Mutating a minibinder against a dinitrogenase cofactor biosynthesis domain

The target was a Bacillota protein containing a dinitrogenase iron-molybdenum cofactor biosynthesis domain.

Target sequence: MNIAVAADGQNLNSEVSEQFNSCNYLLIVNMNNSNIIAIKNGDDLSEEKLANEVINYDCEAIITGKLNSTAFEILTAACVTRYFGVGYSVETALNLMEQQLLKYIKNPEGTDKCEGHHHKH

The starting binder was a helical protein of 67 residues: SLILERIKKTAIDLFAEFRKKYAGETLSSVRIRVFKEARKRFPLEPEDDIHKIVMKQYEELKALLAQ

Structure prediction before any mutation:
């Protein structure tokens, strides 16, 4: 099972990023063998491209900070579960997710206030 | 409602199936897989309603296995 983590560094001691689109690295953590792939969030990566990497690695969930509407919609459409992990290291956030102690991200941190199950066009 | 009962039956069946298919994984990991698959099967239903049903079935199964 692969879990994505938006992080400020490349390893388990790194902090979860406060915002998805401004993370330093997207980490792909294999929960079966603890292998980590670190994807650097460079200047040429858009929020959309970063969200697509989560999908490309078949992640079941992501641990992150704030999600804007673009990333939220891409991840939700792919049925990726989203957890809020700000204030924790990557390792601690993964353990809290396993214990069902992380908040589930239900809504984007954007300006769109159409909450009542508004259908996409 | 009838749709919520269908989601519940699906979640129960998926837990049974995925516990066997992913026998090396924790029950919490299996729950994440069940939630993803249930959303795929019920794409018109609110994600939060599916999440609540899956979590309830997870908690019941977890309690049963702890006996």
């Amino acid at each position: 099972m692969n879990i994505a983590v938006a992080a400020d560094g490349q390893n388990l001691n790194s902090e979860v990023s406060e915002q998805f689109n401004s993370c330093n690295y997207l980490l792909i953590v294999n929960m079966n063998n603890s292998n980590i792939i670190a994807i650097k969030n460079g200047d040429d990566l858009s929020e959309e491209k970063l969200a697509n990497e989560v999908i490309n690695y078949d992640c079941e969930a992501i641990i992150t900070g704030k999600l804007n509407s673009t990333a939220f919609e891409i991840l939700t459409a792919a049925c990726v579960t989203r957890y809020f992990g700000v204030g924790y290291s990557v390792e601690t956030a993964l353990n809290l997710m396993e214990q069902q102690l992380l908040k589930y991200i239900k809504n984007p941190e954007g300006t769109d206030k159409c909450e009542g199950h508004h259908h996409k066009h | 409602s009838l749709i919520l009962e269908r989601i519940k039956k699906t979640a129960i069946d998926l837990f049974a199936e995925f516990r066997k298919k992913y026998a090396g994984e924790t029950l919490s990991s299996v729950r994440i897989r069940v939630f993803k698959e249930a959303r795929k099967r019920f794409p018109l239903e609110p994600e939060d309603d599916i999440h609540k049903i899956v979590m309830k079935q997870y908690e019941e199964l977890k309690a049963l296995l702890a006996q």

The target's site ran from an acidic loop around E60, across a strand carrying T81, R82 and Y83, to helical M97 and E98 and a loop bearing Q100, Y104 and K106. Every structure and outcome here was computed, and none was checked at the bench. All mutations were in the binder, each design being built on the running best and compared with it.

Design 1. We begin with R31K/E47G. R31, in helix 2, hydrogen-bonded to target Y83 and lay against Q100; E47, in helix 3, formed a salt bridge with target R82 and hydrogen-bonded to Y104. The variant lost much of its predicted affinity, and no reliable binding arrangement emerged. Lysine offers fewer hydrogen bonds than arginine, and glycine cannot form a salt bridge, so either may have hurt.

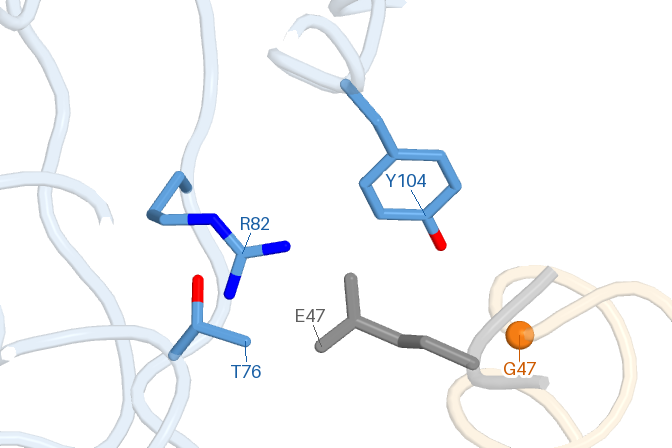
E47G near target R82 and Y104, with the old side chain gray, the new orange and target residues blue. Only one of the repeated predictions is pictured each time, with dashes for its possible hydrogen bonds; a bond that most other predictions lack is treated as absent in the text.

Design 2. The change was R39L/K40N/E47S. R39 and K40, in helix 2, rested on target C79, with R39 near the like-charged R82, E47's partner. The modelled hold became far looser, and the binder's placement was uncertain. Any relief of repulsion perhaps failed to repay the lost salt bridge.

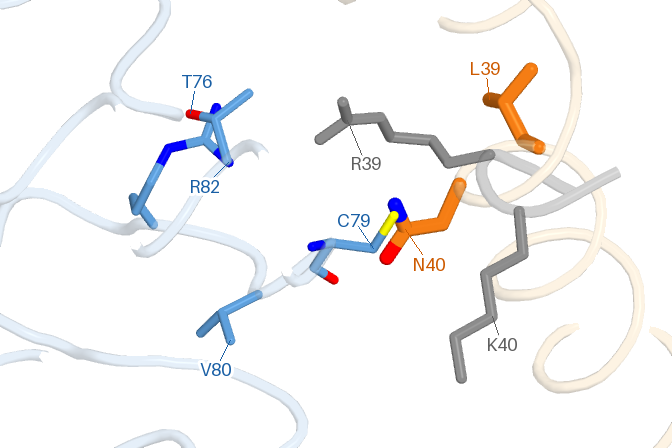
K40N and R39L, laid onto the earlier pose, near target C79 and R82.

Design 3. Next came R33H/K36R/R39E. R33 and K36, in helix 2, both paired with target E60, while R39 touched C79. Given these mutations, the binder was expected to bind far worse, and it could not be placed with confidence. Mostly neutral histidine may have served the acidic loop poorly, though no mutation was isolated.

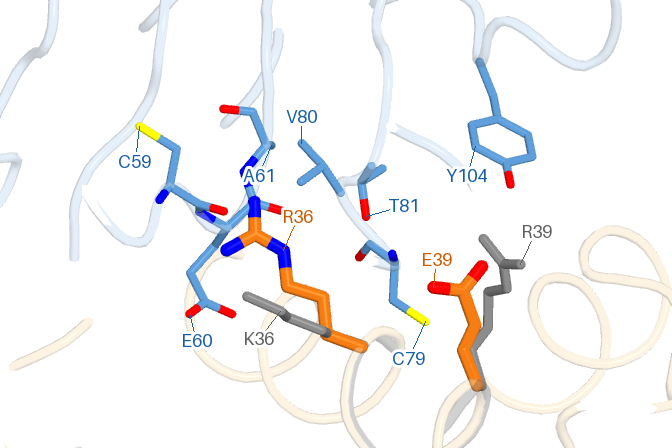
K36R and R39E, laid onto the earlier pose, near target E60 and C79.

Design 4. Consider E25K/K36S/H51F. E25, in a loop, grazed target M1 and N32; K36 paired with E60; H51, in helix 3, leaned on Y104. Predicted binding worsened greatly, leaving no trustworthy complex. Serine lacks lysine's reach and charge, making K36S one suspect.

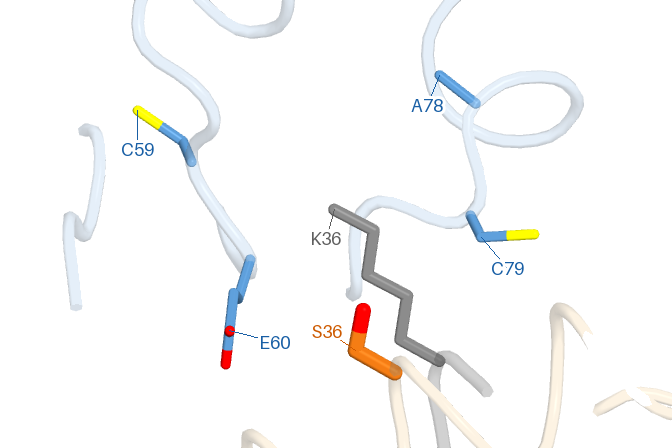
K36S near target E60 and C79.

Design 5. In T26R/R31N/I32H, the loop residue T26 had hydrogen-bonded to target E98, R31 to Y83, and I32 had nestled among M1, E60 and M97. Computed affinity moved sharply downward, with no dependable pose. Polar histidine probably suited the two methionines badly, and asparagine may have fallen short of Y83.

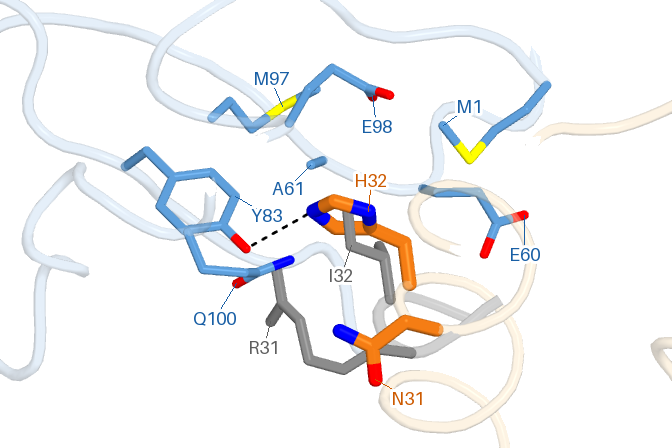
I32H and R31N near target M1, Y83 and M97.

Design 6. Here the mutations were T26S/S28T/D48E. T26 and S28 hydrogen-bonded to target E98, S28 also to Q100, and D48, in helix 3, paired with K106. The variant lost predicted affinity. The salt bridge and E98 bonds survived, but S26 no longer nestled against E98 and T28 missed Q100, suggesting a close fit here.

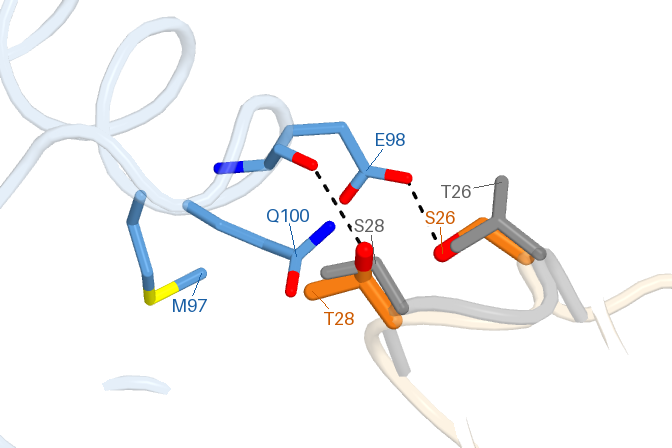
S28T and T26S near target E98 and Q100.

Design 7. The change was P46N/E47V. P46, in a loop, had no lasting target contact, whereas E47 engaged R82 and Y104. The modelled hold was far looser, and the complex remained undefined. Valine cannot pair with arginine, and removing proline may also have relaxed the loop.

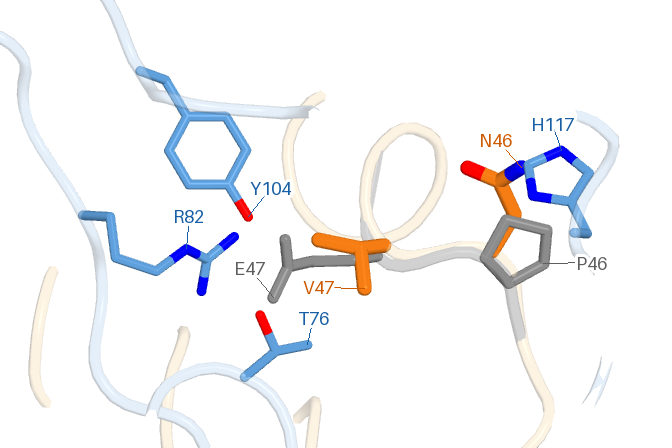
E47V and P46N, laid onto the earlier pose, near target R82 and Y104.

Design 8. K40G/E47K replaced the lysine on target C79 and the glutamate opposite R82. The binder was expected to bind far worse, again without a credible pose. Glycine can weaken a helix, and K47 would face a like charge. The starting design remained the running best.

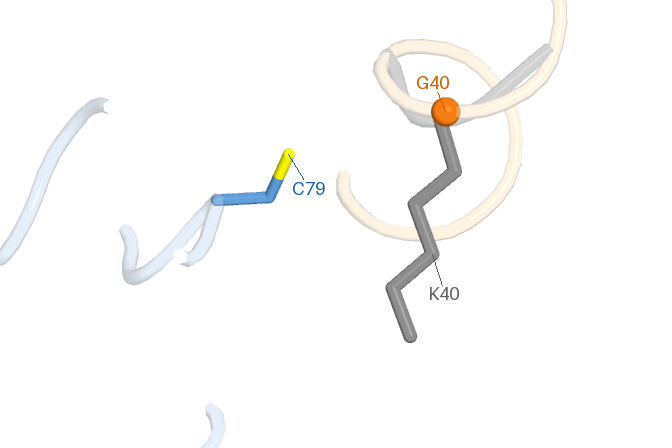
K40G, laid onto the earlier pose, near target C79.

Design 9. Consider H51Y/M55D, both in helix 3, where H51 touched target Y104 and M55 only brushed Q100. Predicted binding improved, making this the running best. Y51 spanned target T81 and Y104, and D55 hydrogen-bonded to Q100 and Y104. Together these plausibly outweighed binder F35 losing T81 and E47 losing Y104.

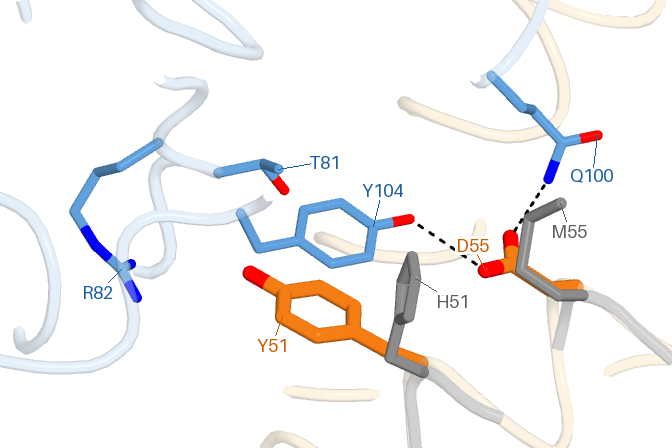
H51Y and M55D near target T81, Q100 and Y104.

Design 10. F35T replaced a helix 2 ring that lay against target Y104. Computed affinity moved strongly upward, and this became the running best. T35 merely skimmed target T81, so contacts did not explain the gain. Perhaps the smaller side chain eased crowding beside binder Y51.

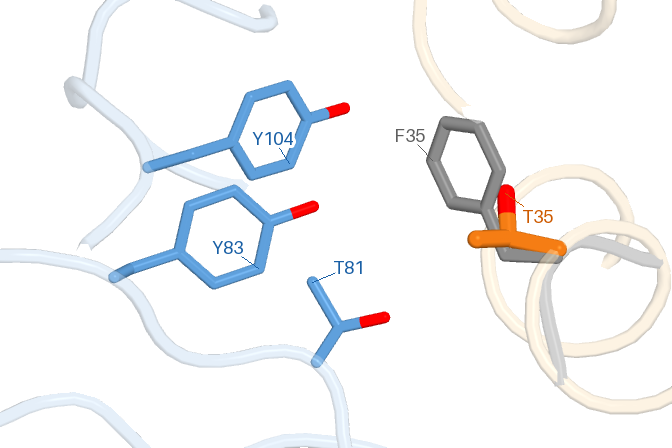
F35T near target T81, Y83 and Y104.

Design 11. L44Q altered a loop residue with no persistent target contact. The variant kept about the same predicted affinity and was not adopted. Glutamine found no regular partner either, which probably explained the indifference.

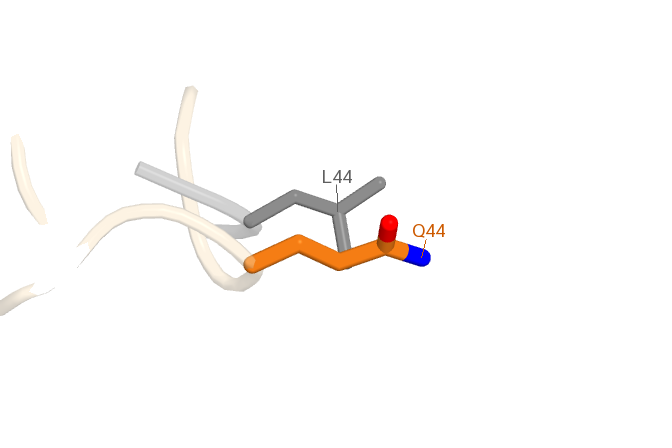
L44Q, with no target residue near enough to draw.

Design 12. The change was R19M/R39K/L44Q. R19, in helix 1, and L44 lacked stable target contacts; R39 rested on target C79. The modelled hold tightened, and all three mutations entered the running best. K39 kept C79 and added a hydrogen bond to T81, despite lying near R82. That bond was the likeliest cause, although R19M was never tested separately.

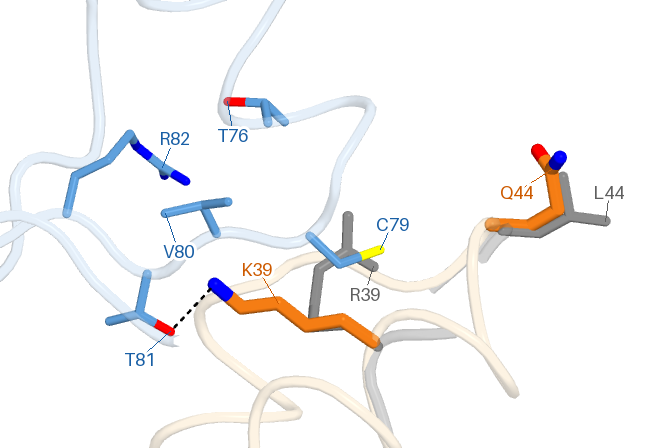
R39K and L44Q, with target C79, T81 and R82.

Design 13. Next came E25A/K39L. By now E25 hydrogen-bonded to target N32, as K39 did to T81. The binder was expected to bind worse. L39 still touched C79, but both bonds vanished, as did one from binder S29 to target E98. Nonpolar side chains apparently could not replace these polar links.

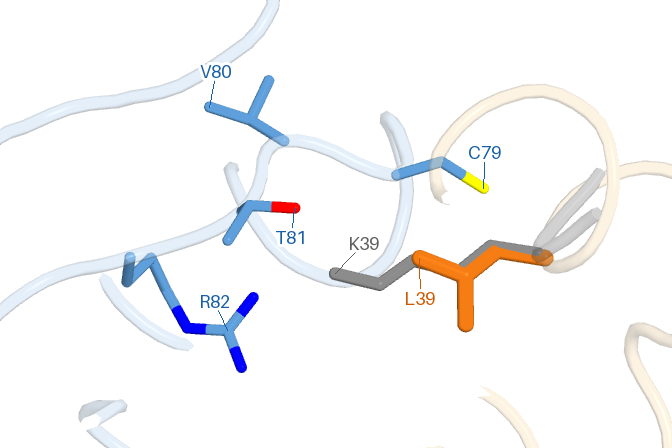
K39L near target C79, T81 and R82.

Design 14. Consider K39H alone, replacing the lysine that touched target C79 and bonded to T81. Predicted binding worsened. H39 retained C79 but missed T81, and a new hydrogen bond from binder Y51 to target R82 did not compensate. Lysine's flexible reach probably mattered.

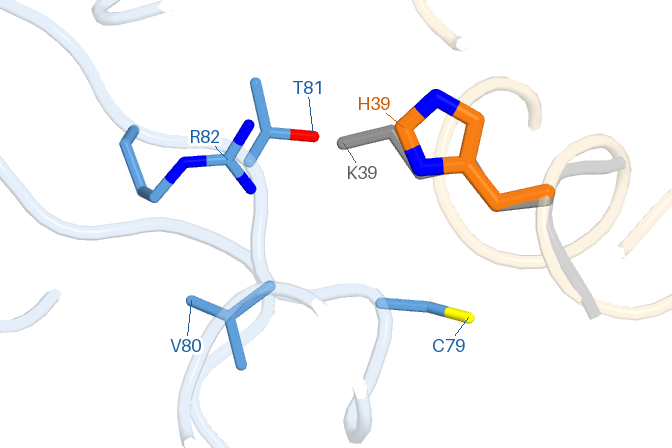
K39H near target C79, T81 and R82.

Design 15. T35F/Y51H/D55M restored three starting residues. T35 had skimmed target T81, Y51 had covered T81 and Y104, and D55 had bonded to Q100 and Y104. Computed affinity hardly moved, and the running best stood. F35 regained Y104, H51 covered what tyrosine had, and M55 touched Q100 without hydrogen bonds. New bonds from binder K39 to the target's C79 backbone and binder Y58 to target Q100 may have compensated. The earlier gains apparently depended on context.

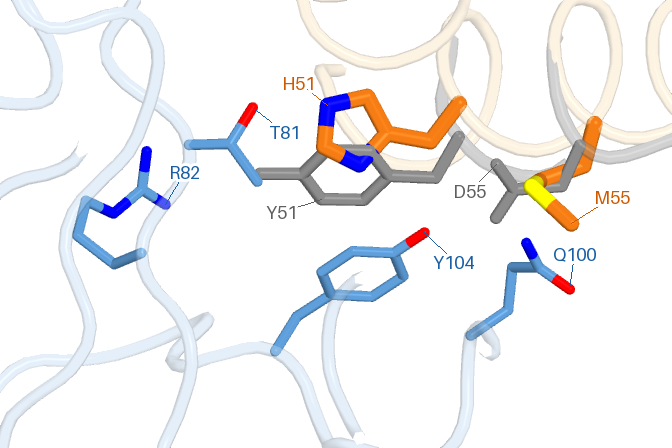
Y51H and D55M near target T81, Q100 and Y104.

Design 16. In T26N/S28H/K39Q, T26 and S28 had hydrogen-bonded to target E98, and K39 to T81. The variant lost a great deal of predicted affinity. Those bonds disappeared, along with binder E25's to target N32 and S29's to E98. Larger side chains likely disturbed the network around E98, though Q39 could have shared the blame.

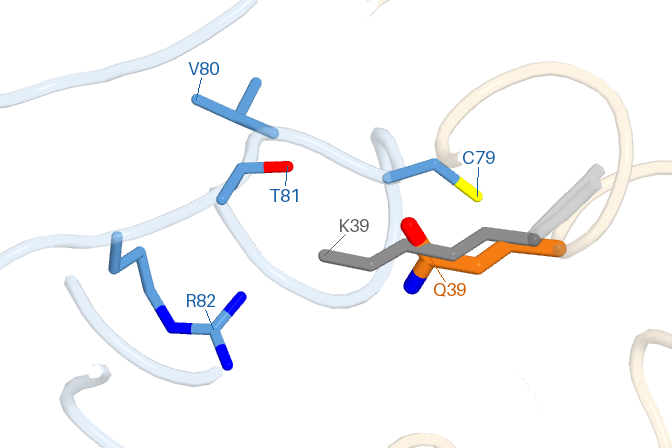
K39Q near target C79, T81 and R82.

Design 17. The change was R33K/D48Y. R33 lay against target M1 and paired with E60, while D48 paired with K106. The modelled hold loosened. K33 kept its salt bridge but left M1, Y48 met K106 without a complementary charge, and binder E25 lost target N32. Any of these losses might have contributed.

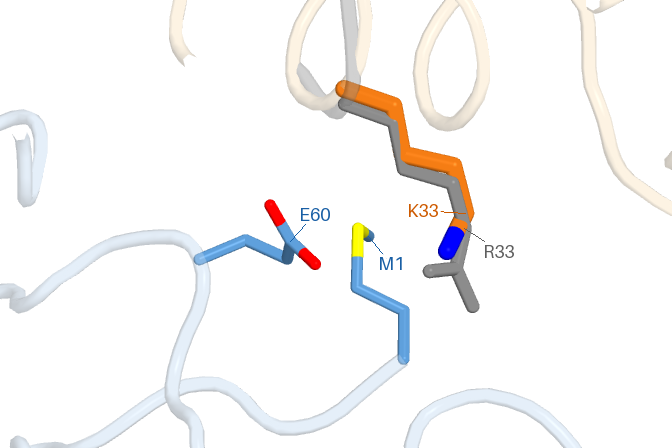
R33K near target M1 and E60.

Design 18. E25D shortened the acid that touched and hydrogen-bonded to target N32. The binder was expected to bind much as before, and the mutation was not kept. D25 preserved the bond, so glutamate's extra contact seemed dispensable.

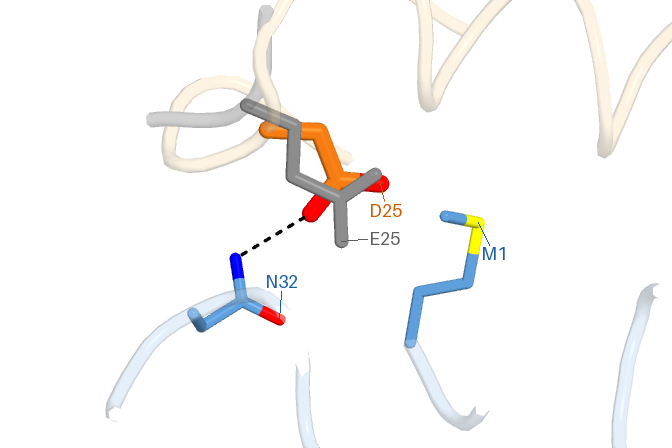
E25D near target M1 and N32.

Design 19. Consider T26S/S29F/K39Q. T26 and S29 hydrogen-bonded to target E98, S29 also touching M1, and K39 bonded to T81. Predicted binding worsened. S26 kept its bond, and F29 spread over target M1, M31, M97 and E98, but Q39 missed T81. Binder E25 lost target N32, while R31 traded the M97 backbone for Q100. The added hydrophobic contact seemingly could not offset the lost polar links.

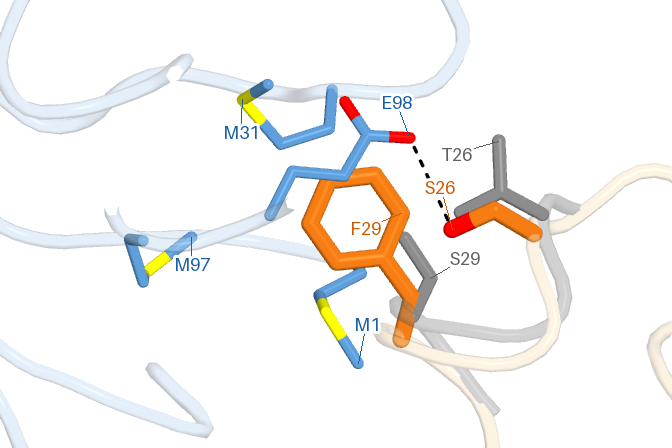
S29F and T26S near target M1, M31, M97 and E98.

The overall best was design 12, carrying R19M/F35T/R39K/L44Q/H51Y/M55D. Its interface was modelled with confidence, and it was predicted to bind far better than the start.

Final sequence: SLILERIKKTAIDLFAEFMKKYAGETLSSVRIRVTKEAKKRFPQEPEDDIYKIVDKQYEELKALLAQ

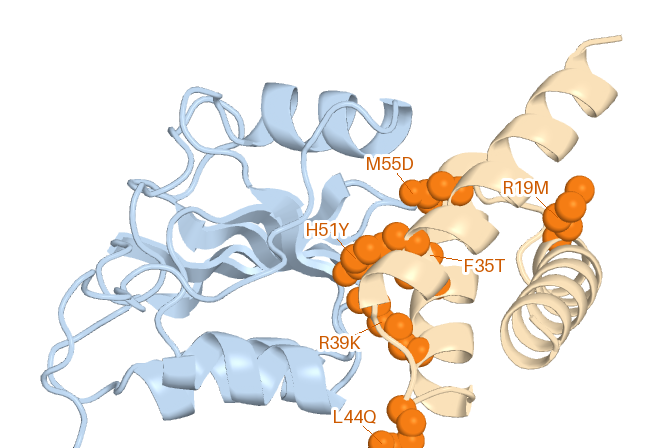
The final complex, target pale blue and binder pale orange, with side chains that differ from the start as orange spheres.

So what did this target want? The predictions favored complementary charges: binder R33 and K36 at the acidic loop of D58 and E60, E47 opposite target R82, and D48 opposite K106. They favored small hydroxyl side chains at binder positions 26, 28 and 29 around target E98, hydrophobic I32 between target M1 and M97, and R31 reaching target Y83. These preferences came from grouped mutations, so they remained inferences.

Single mutations gave firmer evidence. At binder position 39, lysine reaching target T81 beat histidine. At 35, threonine beat phenylalanine alongside Y51 and D55, although the original trio did about as well once design 12's mutations were present. Either acid served at 25, and position 44 accepted leucine or glutamine. The predictions argued against removing the acid at 47, crowding target E98, or trading salt bridges and hydrogen bonds for bulk.